# Mutating a nanobody against a DUF2620 domain-containing protein

The target was a bacterial DUF2620 domain-containing protein: MRVAIGGMKKPEMEAAIKRADSTIETVITTDIGAVPMLESGEVDYYFGACESGGGAAISILIGMIGYGKCCTVAKNGGQVNPEVIQKFIKDGKIVFGMAHDSIEKAVPVLVEALINAQ

The starting nanobody, numbered sequentially rather than by an antibody scheme, was: EVQLVESGGGLVQAGGSLRLSCAASGFTLSLPIVTWYRQAPGKEREWVAAITSGGRTYYADSVKGRFTISRDNSKNTVYLQMNSLKPEDTAVYYCNVYDDSPYEDSRDYWGQGTQVTVSS

This is the structural model for those sequences.
């Protein structure tokens, strides 16, 4: 599994992914830079953090890749719901946005759900 | 300090038009990616349209052909022209400025929103 990382707090995002599963390969990039990587299959998923989890980190990916492949998994102060994340993955979501203060809570749940769906 | 102010919302009958503005202050250069979102009561925030710094535009399927996003860099302002409005377009509309750069602090700013109400 390979994950492109964009948005805010990229080193923290990478560390959280590696703590969840050390075998996951990560590529630090940007929202625009991730598009060709996702389209070619060079990476499987994109994780991006923004200020509130309101969607800013994934906005251009929605435009360039499609609304049906993008979602937000955590907002500021919000709960991380494993069942919602599992449904997103089942529905074909590959672009995951989150609030930057939710990285530590959201990433373990998201990574576990992605592994289990393999 | 960066501030975003939406304006141009209001009450309009179905089939009418409104033009929303997102005016930015505190930037010294052209706006990066600007996105319009909307949120109806009891619903999740919905992506509507985006415009890049280079002027490329993207639209949600639900608004294609009815809404046009544009920018005026001399005024640091982005517009959303909304035509053929429907009651389902009723929402608070927010603008967002976002720039993901490996070399600079990320820029992620939101306005306070402007209400659009479309009556049948």
């Amino acid at each position: 599994m390979r994950v492109a990382i964009g948005g805010m707090k990229k080193p923290e995002m990478e560390a959280a992914i590696k703590r969840a599963d050390s075998t996951i390969e990560t590529v630090i990039t940007t929202d625009i830079g991730a598009v060709p990587m996702l389209e070619s299959g060079e990476v499987d998923y994109y994780f991006g953090a923004c200020e509130s989890g309101g969607g800013a980190a994934i906005s251009i990916l929605i435009g360039m890749i499609g609304y049906g492949k993008c979602c937000t998994v955590a907002k500021n102060g919000g709960q991380v719901n494993p069942e919602v994340i599992q449904k997103f993955i089942k529905d074909g979501k590959i672009v995951f946005g989150m609030a930057h203060d939710s990285i530590e809570k959201a990433v373990p749940v998201l990574v576990e759900a992605l592994i289990n769906a393999q | 300090e960066v501030q975003l102010v939406e304006s141009g919302g209001g009450l309009v009958q179905a089939g009418g038009s409104l033009r929303l503005s997102c005016a930015a202050s505190g930037f010294t250069l052209s706006l990066p990616i600007v996105t319009w979102y909307r949120q109806a009561p009891g619903k999740e925030r919905e992506w509507v349209a985006a415009i890049t710094s280079g002027g490329r535009t993207y639209y949600a399927d639900s608004v294609k052909g009815r809404f046009t996003i544009s920018r005026d860099n001399s005024k640091n302002t982005v517009y959303l022209q909304m035509n053929s409005l429907k009651p389902e377009d009723t929402a608070v509309y927010y603008c967002n400025v976002y720039d993901d750069s490996p070399y600079e602090d990320s820029r992620d700013y939101w306005g306070q929103g402007t209400q659009v109400t479309v009556s049948s």

All structures and binding outcomes here were predicted from computer models, and none was measured.

Step 1. With T35H and D108F introduced into the starting design, predicted binding fell sharply. Binder T35, in CDR1, had touched and hydrogen-bonded to target S59, while D108, in CDR3, had lain against target E51 and hydrogen-bonded to its backbone. The variant could not be placed reliably on the target, so its new contacts were unknown. Histidine may have been too bulky, and phenylalanine has no side-chain group to make the aspartate's bond, but the pairing left neither explanation tested.

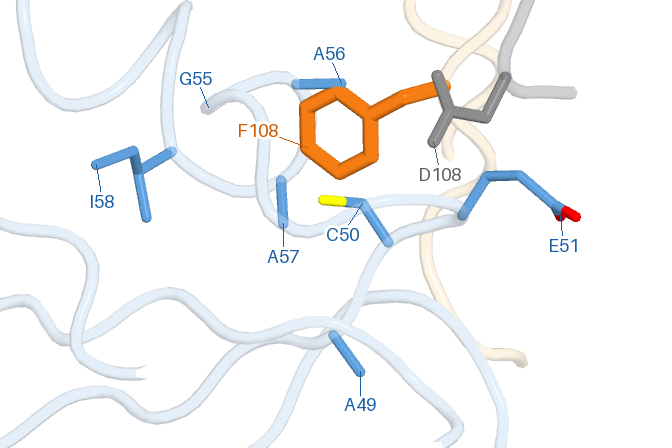
D108F is shown with the variant laid onto the earlier pose near target C50, E51 and A56, with the old side chain gray, the new one orange and target residues blue. The close-ups each come from a single predicted structure, whose polar contacts are dashed; the text goes by what most predictions agree on, which may be fewer bonds.

Step 2. The Y98W, D108Y variant was predicted to bind far more weakly than the starting design. Binder Y98, in CDR3, had rested against target D31, A56 and A57 and hydrogen-bonded to the backbone of A49. Tyrosine suits such a site because it offers a flat, greasy ring with a polar tip. Tryptophan is wider and holds its hydrogen-bond donor elsewhere, and tyrosine at 108 replaced a small acid with a large ring. Either could have spoiled the fit, though no dependable model of the complex emerged to show how.

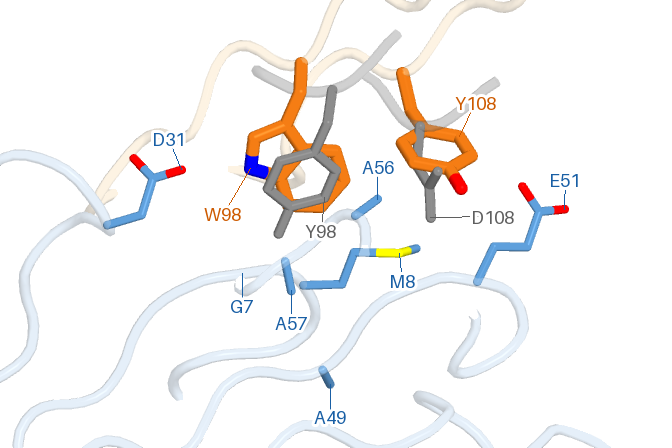
Y98W and D108Y are shown near target D31, A49, E51, A56 and A57.

Step 3. After T35S and Y98D, the binder was expected to hold the target much more loosely. Serine kept the hydroxyl with which threonine could bond to target S59, giving up only a methyl group. Aspartate was the more drastic change, removing the ring at 98 and putting a negative charge near the target's own D31. That made Y98D the likelier culprit on chemical grounds, but the mutations came together and the binding arrangement was uncertain.

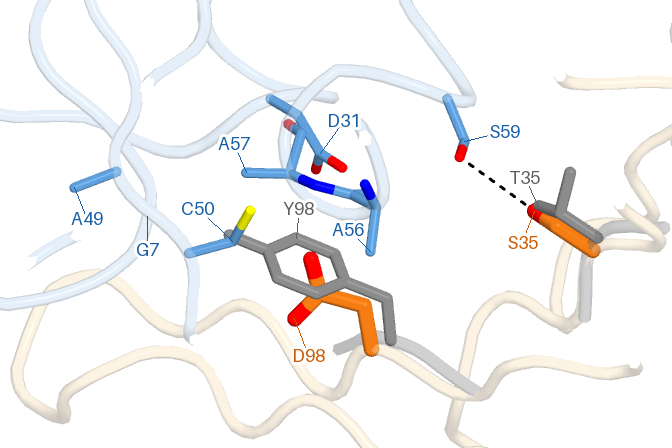
Y98D and T35S are shown near target D31, A56, A57 and S59.

Step 4. When Y58K and D108W were introduced, modelled affinity dropped steeply. Binder Y58, in CDR2, had covered I60, G63 and M64, a nonpolar patch on a target helix. A flexible, charged lysine would be a poor substitute for a ring there, while tryptophan at 108 could not accept a hydrogen bond as aspartate could. With no trustworthy placement of the variant, both remained possible causes.

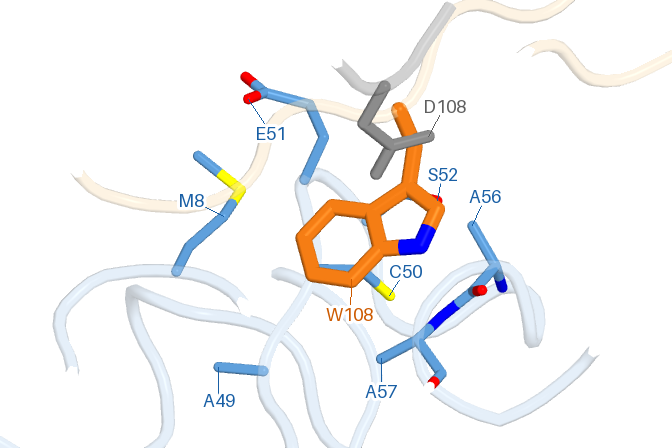
D108W is shown with the variant laid onto the earlier pose near target M8, E51 and A56.

Step 5. A50I together with Y98Q probably made a far worse binder. Binder A50, in CDR2, had only grazed target S59. A light contact can mean spare room, but it can also mean that only a small residue fits, in which case branched isoleucine would crowd the helix. Glutamine at 98 could still form hydrogen bonds but lacked the ring that had lain against target A56 and A57. The model settled on no clear complex, and the starting design remained the best design so far.

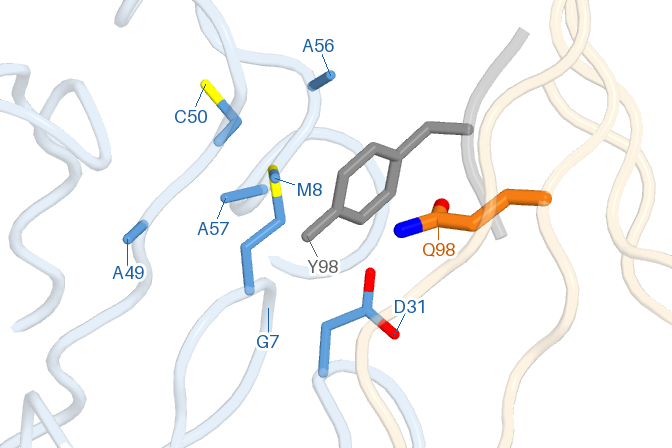
Y98Q is shown near target D31, A49, A56 and A57.

Step 6. As for D108E on its own, predicted binding got better. The glutamate kept the hydrogen bond to the backbone of target E51 and the contact with that residue, and it also reached target A56. It lay close to the negative charge of E51, which would normally be unfavorable. The extra methylene presumably let it fit the target loop well enough to outweigh that repulsion. D108E was carried forward in the new best design so far.

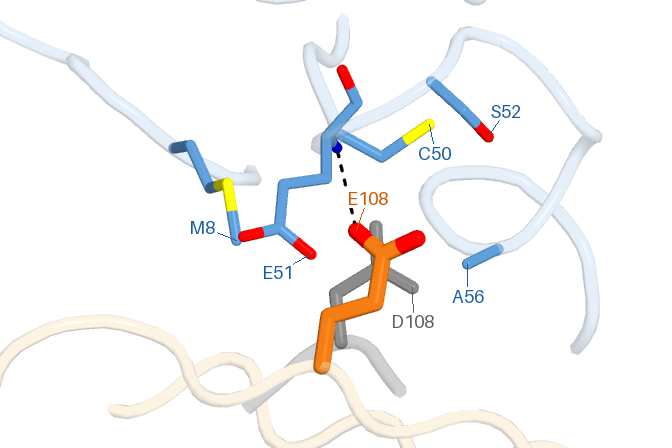
D108E is shown near target C50, E51 and A56.

Step 7. If the binder took on I33W, its engagement with the target was likely to be impaired. Binder I33, in CDR1, had sat against target I32 and I60. Tryptophan kept I60 but exchanged I32 for M64. Elsewhere, binder T52 and Y58 lost touch with target I60 and binder S106 with target M8, although binder Y98 gained a contact with target G7. The large ring seemed to reach new surface at its neighbors' expense, and I33 was retained.

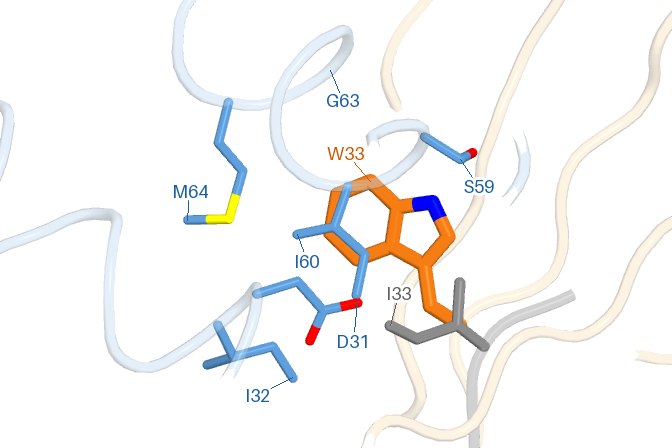
I33W is shown near target I32, I60 and M64.

Step 8. Against the best design so far, the N96E, D100S variant was computed to bind far more weakly. Binder D100, in CDR3, had formed a salt bridge with target K10, hydrogen-bonded to the backbones of G7 and D31, and touched T30 and D31. Serine is shorter and uncharged, so it could not supply the salt bridge. Binder N96, also in CDR3, had only brushed target A56, and glutamate brought a charge toward that nonpolar side chain. The variant had no reliable bound structure, and the two effects could not be separated.

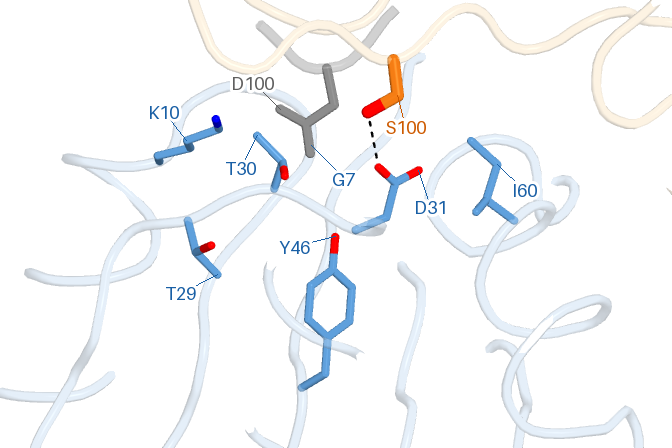
D100S is shown near target G7, K10, T30 and D31.

Step 9. After Y98L and E108H, the binder likely bound much more loosely. Leucine kept position 98 greasy but had no hydroxyl to offer the backbone of target A49. Histidine removed the like-charge pairing with target E51, but also replaced the flexible acid that had bonded to its backbone and reached A56. Any relief from repulsion was apparently not enough, although the complex was too uncertain to read contacts from.

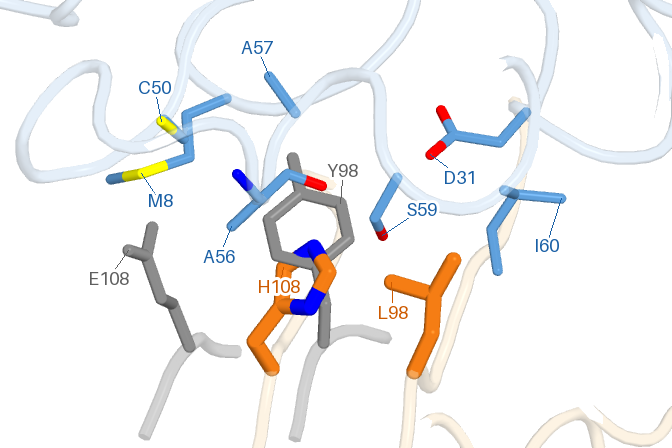
Y98L and E108H are shown near target M8, D31, A56 and A57.

Step 10. With Y58F and E104R introduced, predicted affinity rose. Phenylalanine covered the same target residues as tyrosine, I60, G63 and M64, suggesting that this patch had no need of the hydroxyl. Position 104, in CDR3, made no lasting contact with the target as either glutamate or arginine. The contacts therefore did not explain the gain. Charge reversal might have helped at a distance, given the target's acidic D31 and E51, but neither mutation was tested alone. Both joined D108E in the best design so far.

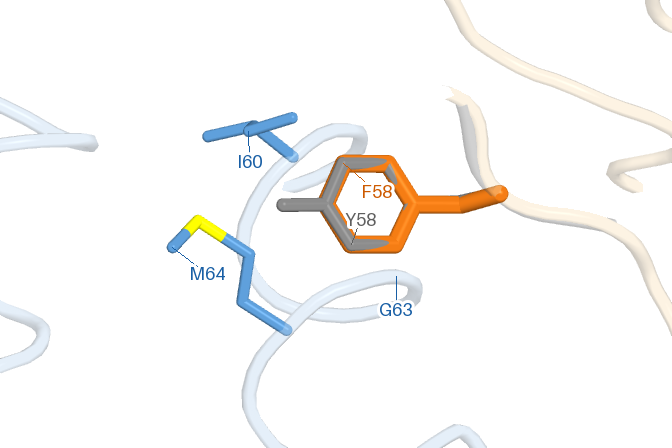
Y58F is shown beside target I60, G63 and M64.

Step 11. A50Y alone gave what was probably a far worse binder. The alanine's faint contact with target S59 had looked unimportant, yet with tyrosine in its place the model found no convincing way to seat the binder. Because this was a single mutation, the loss could be assigned to position 50. The likely reason was too little room for a large ring against the target helix, which also made A50I a plausible contributor in step 5.

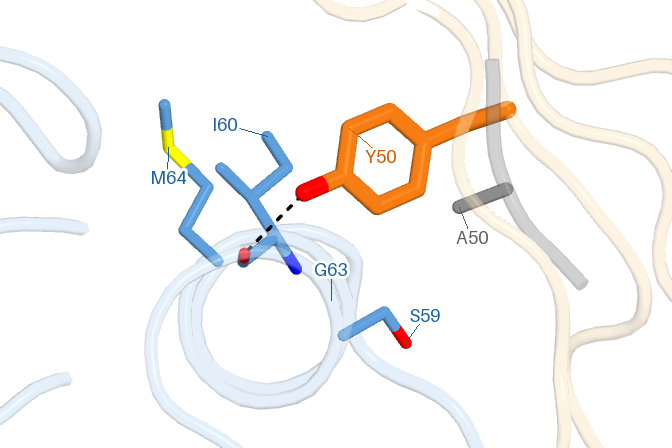
A50Y is shown near target S59, I60, G63 and M64.

Step 12. When it came to D100L, predicted binding got much worse. Leucine is roughly similar to aspartate in shape, but it can neither pair with the charge of target K10 nor accept hydrogen bonds from the backbones of G7 and D31. No credible bound arrangement was found. The result suggested that these polar interactions were worth far more than avoiding the nearby negative charge of target D31.

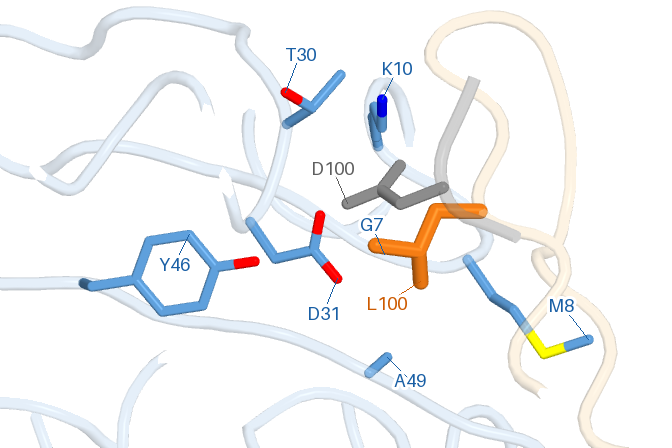
D100L is shown with the variant laid onto the earlier pose near target G7, K10, T30 and D31.

Step 13. Taking on A50F and D100E was expected to impair engagement severely. Phenylalanine reached target I60 and G63, but binder T35 lost its hold on target S59, and framework residue Y37 traded its hydrogen bond to the backbone of target G55 for one to S59. Glutamate at 100 still touched target T30 and bonded to the D31 backbone, but it lost the G7 bond and the K10 salt bridge while remaining near the charge of D31. New contacts from binder T52 to target I32 and from binder Y98 to target D31 did not compensate. Either mutation could have been responsible, but the lengthening that suited position 108 did not preserve the contacts at 100.

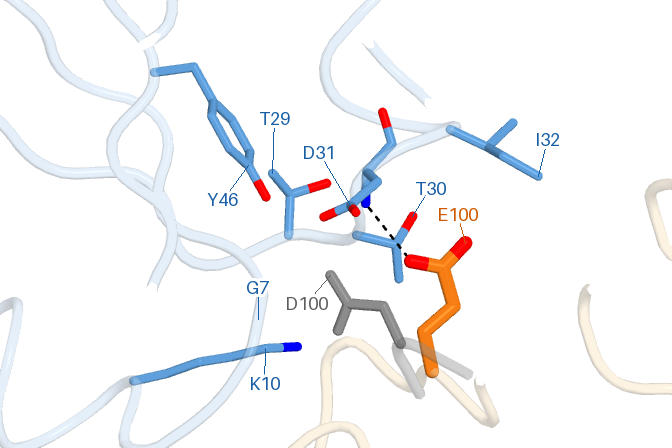
D100E is shown near target G7, K10, T30 and D31.

Step 14. Compared with the best design so far, the F58I variant was predicted to bind far more weakly. Isoleucine touched only target G63, giving up I60 and M64, and a new contact between binder W47 and target Y67 did not make up the difference. Being hydrophobic was evidently insufficient here. Glycine leaves a flat spot on a helix, and an aromatic ring could probably lie across it and reach the side chains around it.

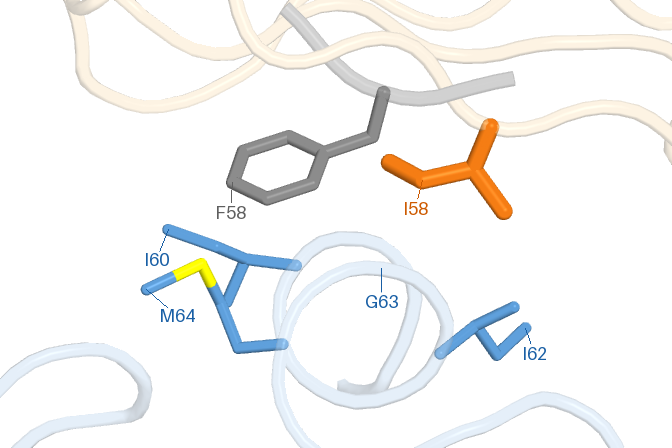
F58I is shown near target I60, G63 and M64.

Step 15. After Y98V, the binder likely bound far more loosely. Valine kept the contact with target A56 but lost A57 and the hydrogen bond to the A49 backbone. The rest of the interface shifted too: binder T35 and W47 each lost a hydrogen bond to target S59, and binder T52 left target I60. Binder Y37 picked up a bond to S59, binder P102 touched target T29, and the backbone of binder R104 bonded to target K10. This single mutation suggested that the tyrosine helped seat the whole binder, consistent with the earlier paired changes at 98.

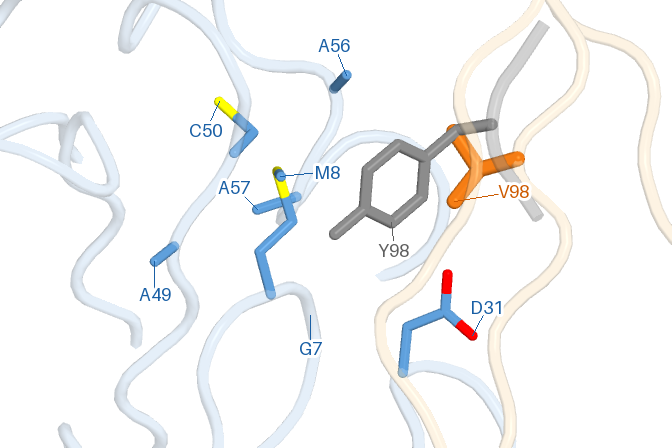
Y98V is shown near target A49, A56 and A57.

Step 16. With N96L and S101Q introduced, computed affinity rose greatly. Leucine sat properly against target A56, which asparagine had only brushed, giving that methyl group a nonpolar partner. Position 101, in CDR3, hydrogen-bonded to target K10 through its own backbone both before and after. Binder Y37, Y98 and D105 gained contacts with target S59, D31 and M8, respectively. Meanwhile, binder T35 and W47 each lost a hydrogen bond to S59, and Y98 lost its bond to the A49 backbone, so those bonds appeared dispensable in this setting. Better nonpolar contact at 96 was a plausible cause of the gain, but S101Q could also have contributed. Both were kept.

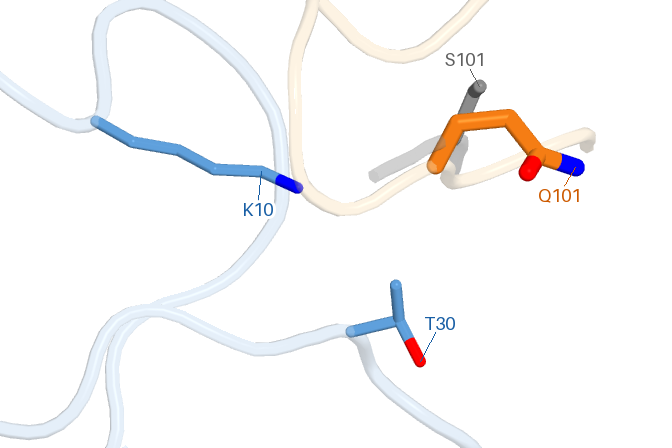
S101Q is shown near target K10 and T30.

The best design overall carried Y58F, N96L, S101Q, E104R and D108E, had a confidently modelled interface, and was predicted to bind far better than the starting nanobody: EVQLVESGGGLVQAGGSLRLSCAASGFTLSLPIVTWYRQAPGKEREWVAAITSGGRTFYADSVKGRFTISRDNSKNTVYLQMNSLKPEDTAVYYCLVYDDQPYRDSREYWGQGTQVTVSS

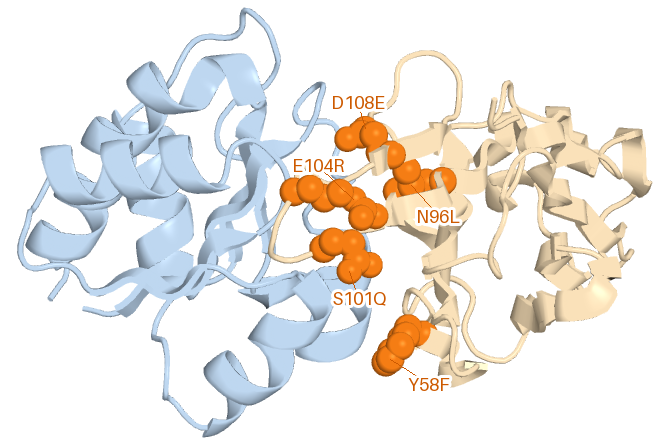
The whole final complex is shown with the target pale blue, the binder pale orange and the side chains that differ from the start as orange spheres.

Against this target, the predictions favored a close nonpolar fit along the helix from S59 to M64. That meant an aromatic ring at binder position 58, isoleucine at 33 and a small residue at 50, supported by T35, Y37, W47 and T52. Over target A56 and A57, they favored tyrosine at binder position 98, with leucine beside it at 96, though that leucine was only tested together with Q101.

For polar contacts, the predictions favored aspartate at binder position 100, matched to target K10 and the backbones of G7 and D31, and glutamate at 108, reaching the backbone of target E51. Both were tolerated despite like charges nearby. The final model also included a salt bridge from binder E44 to target K75, which no mutation tested. The changes to avoid, by these predictions, were bulky rings at 33 or 50, small branched side chains at 58 or 98, and loss of the aspartate at 100. Rings at 108 also looked unpromising, although they were only ever tried alongside other mutations.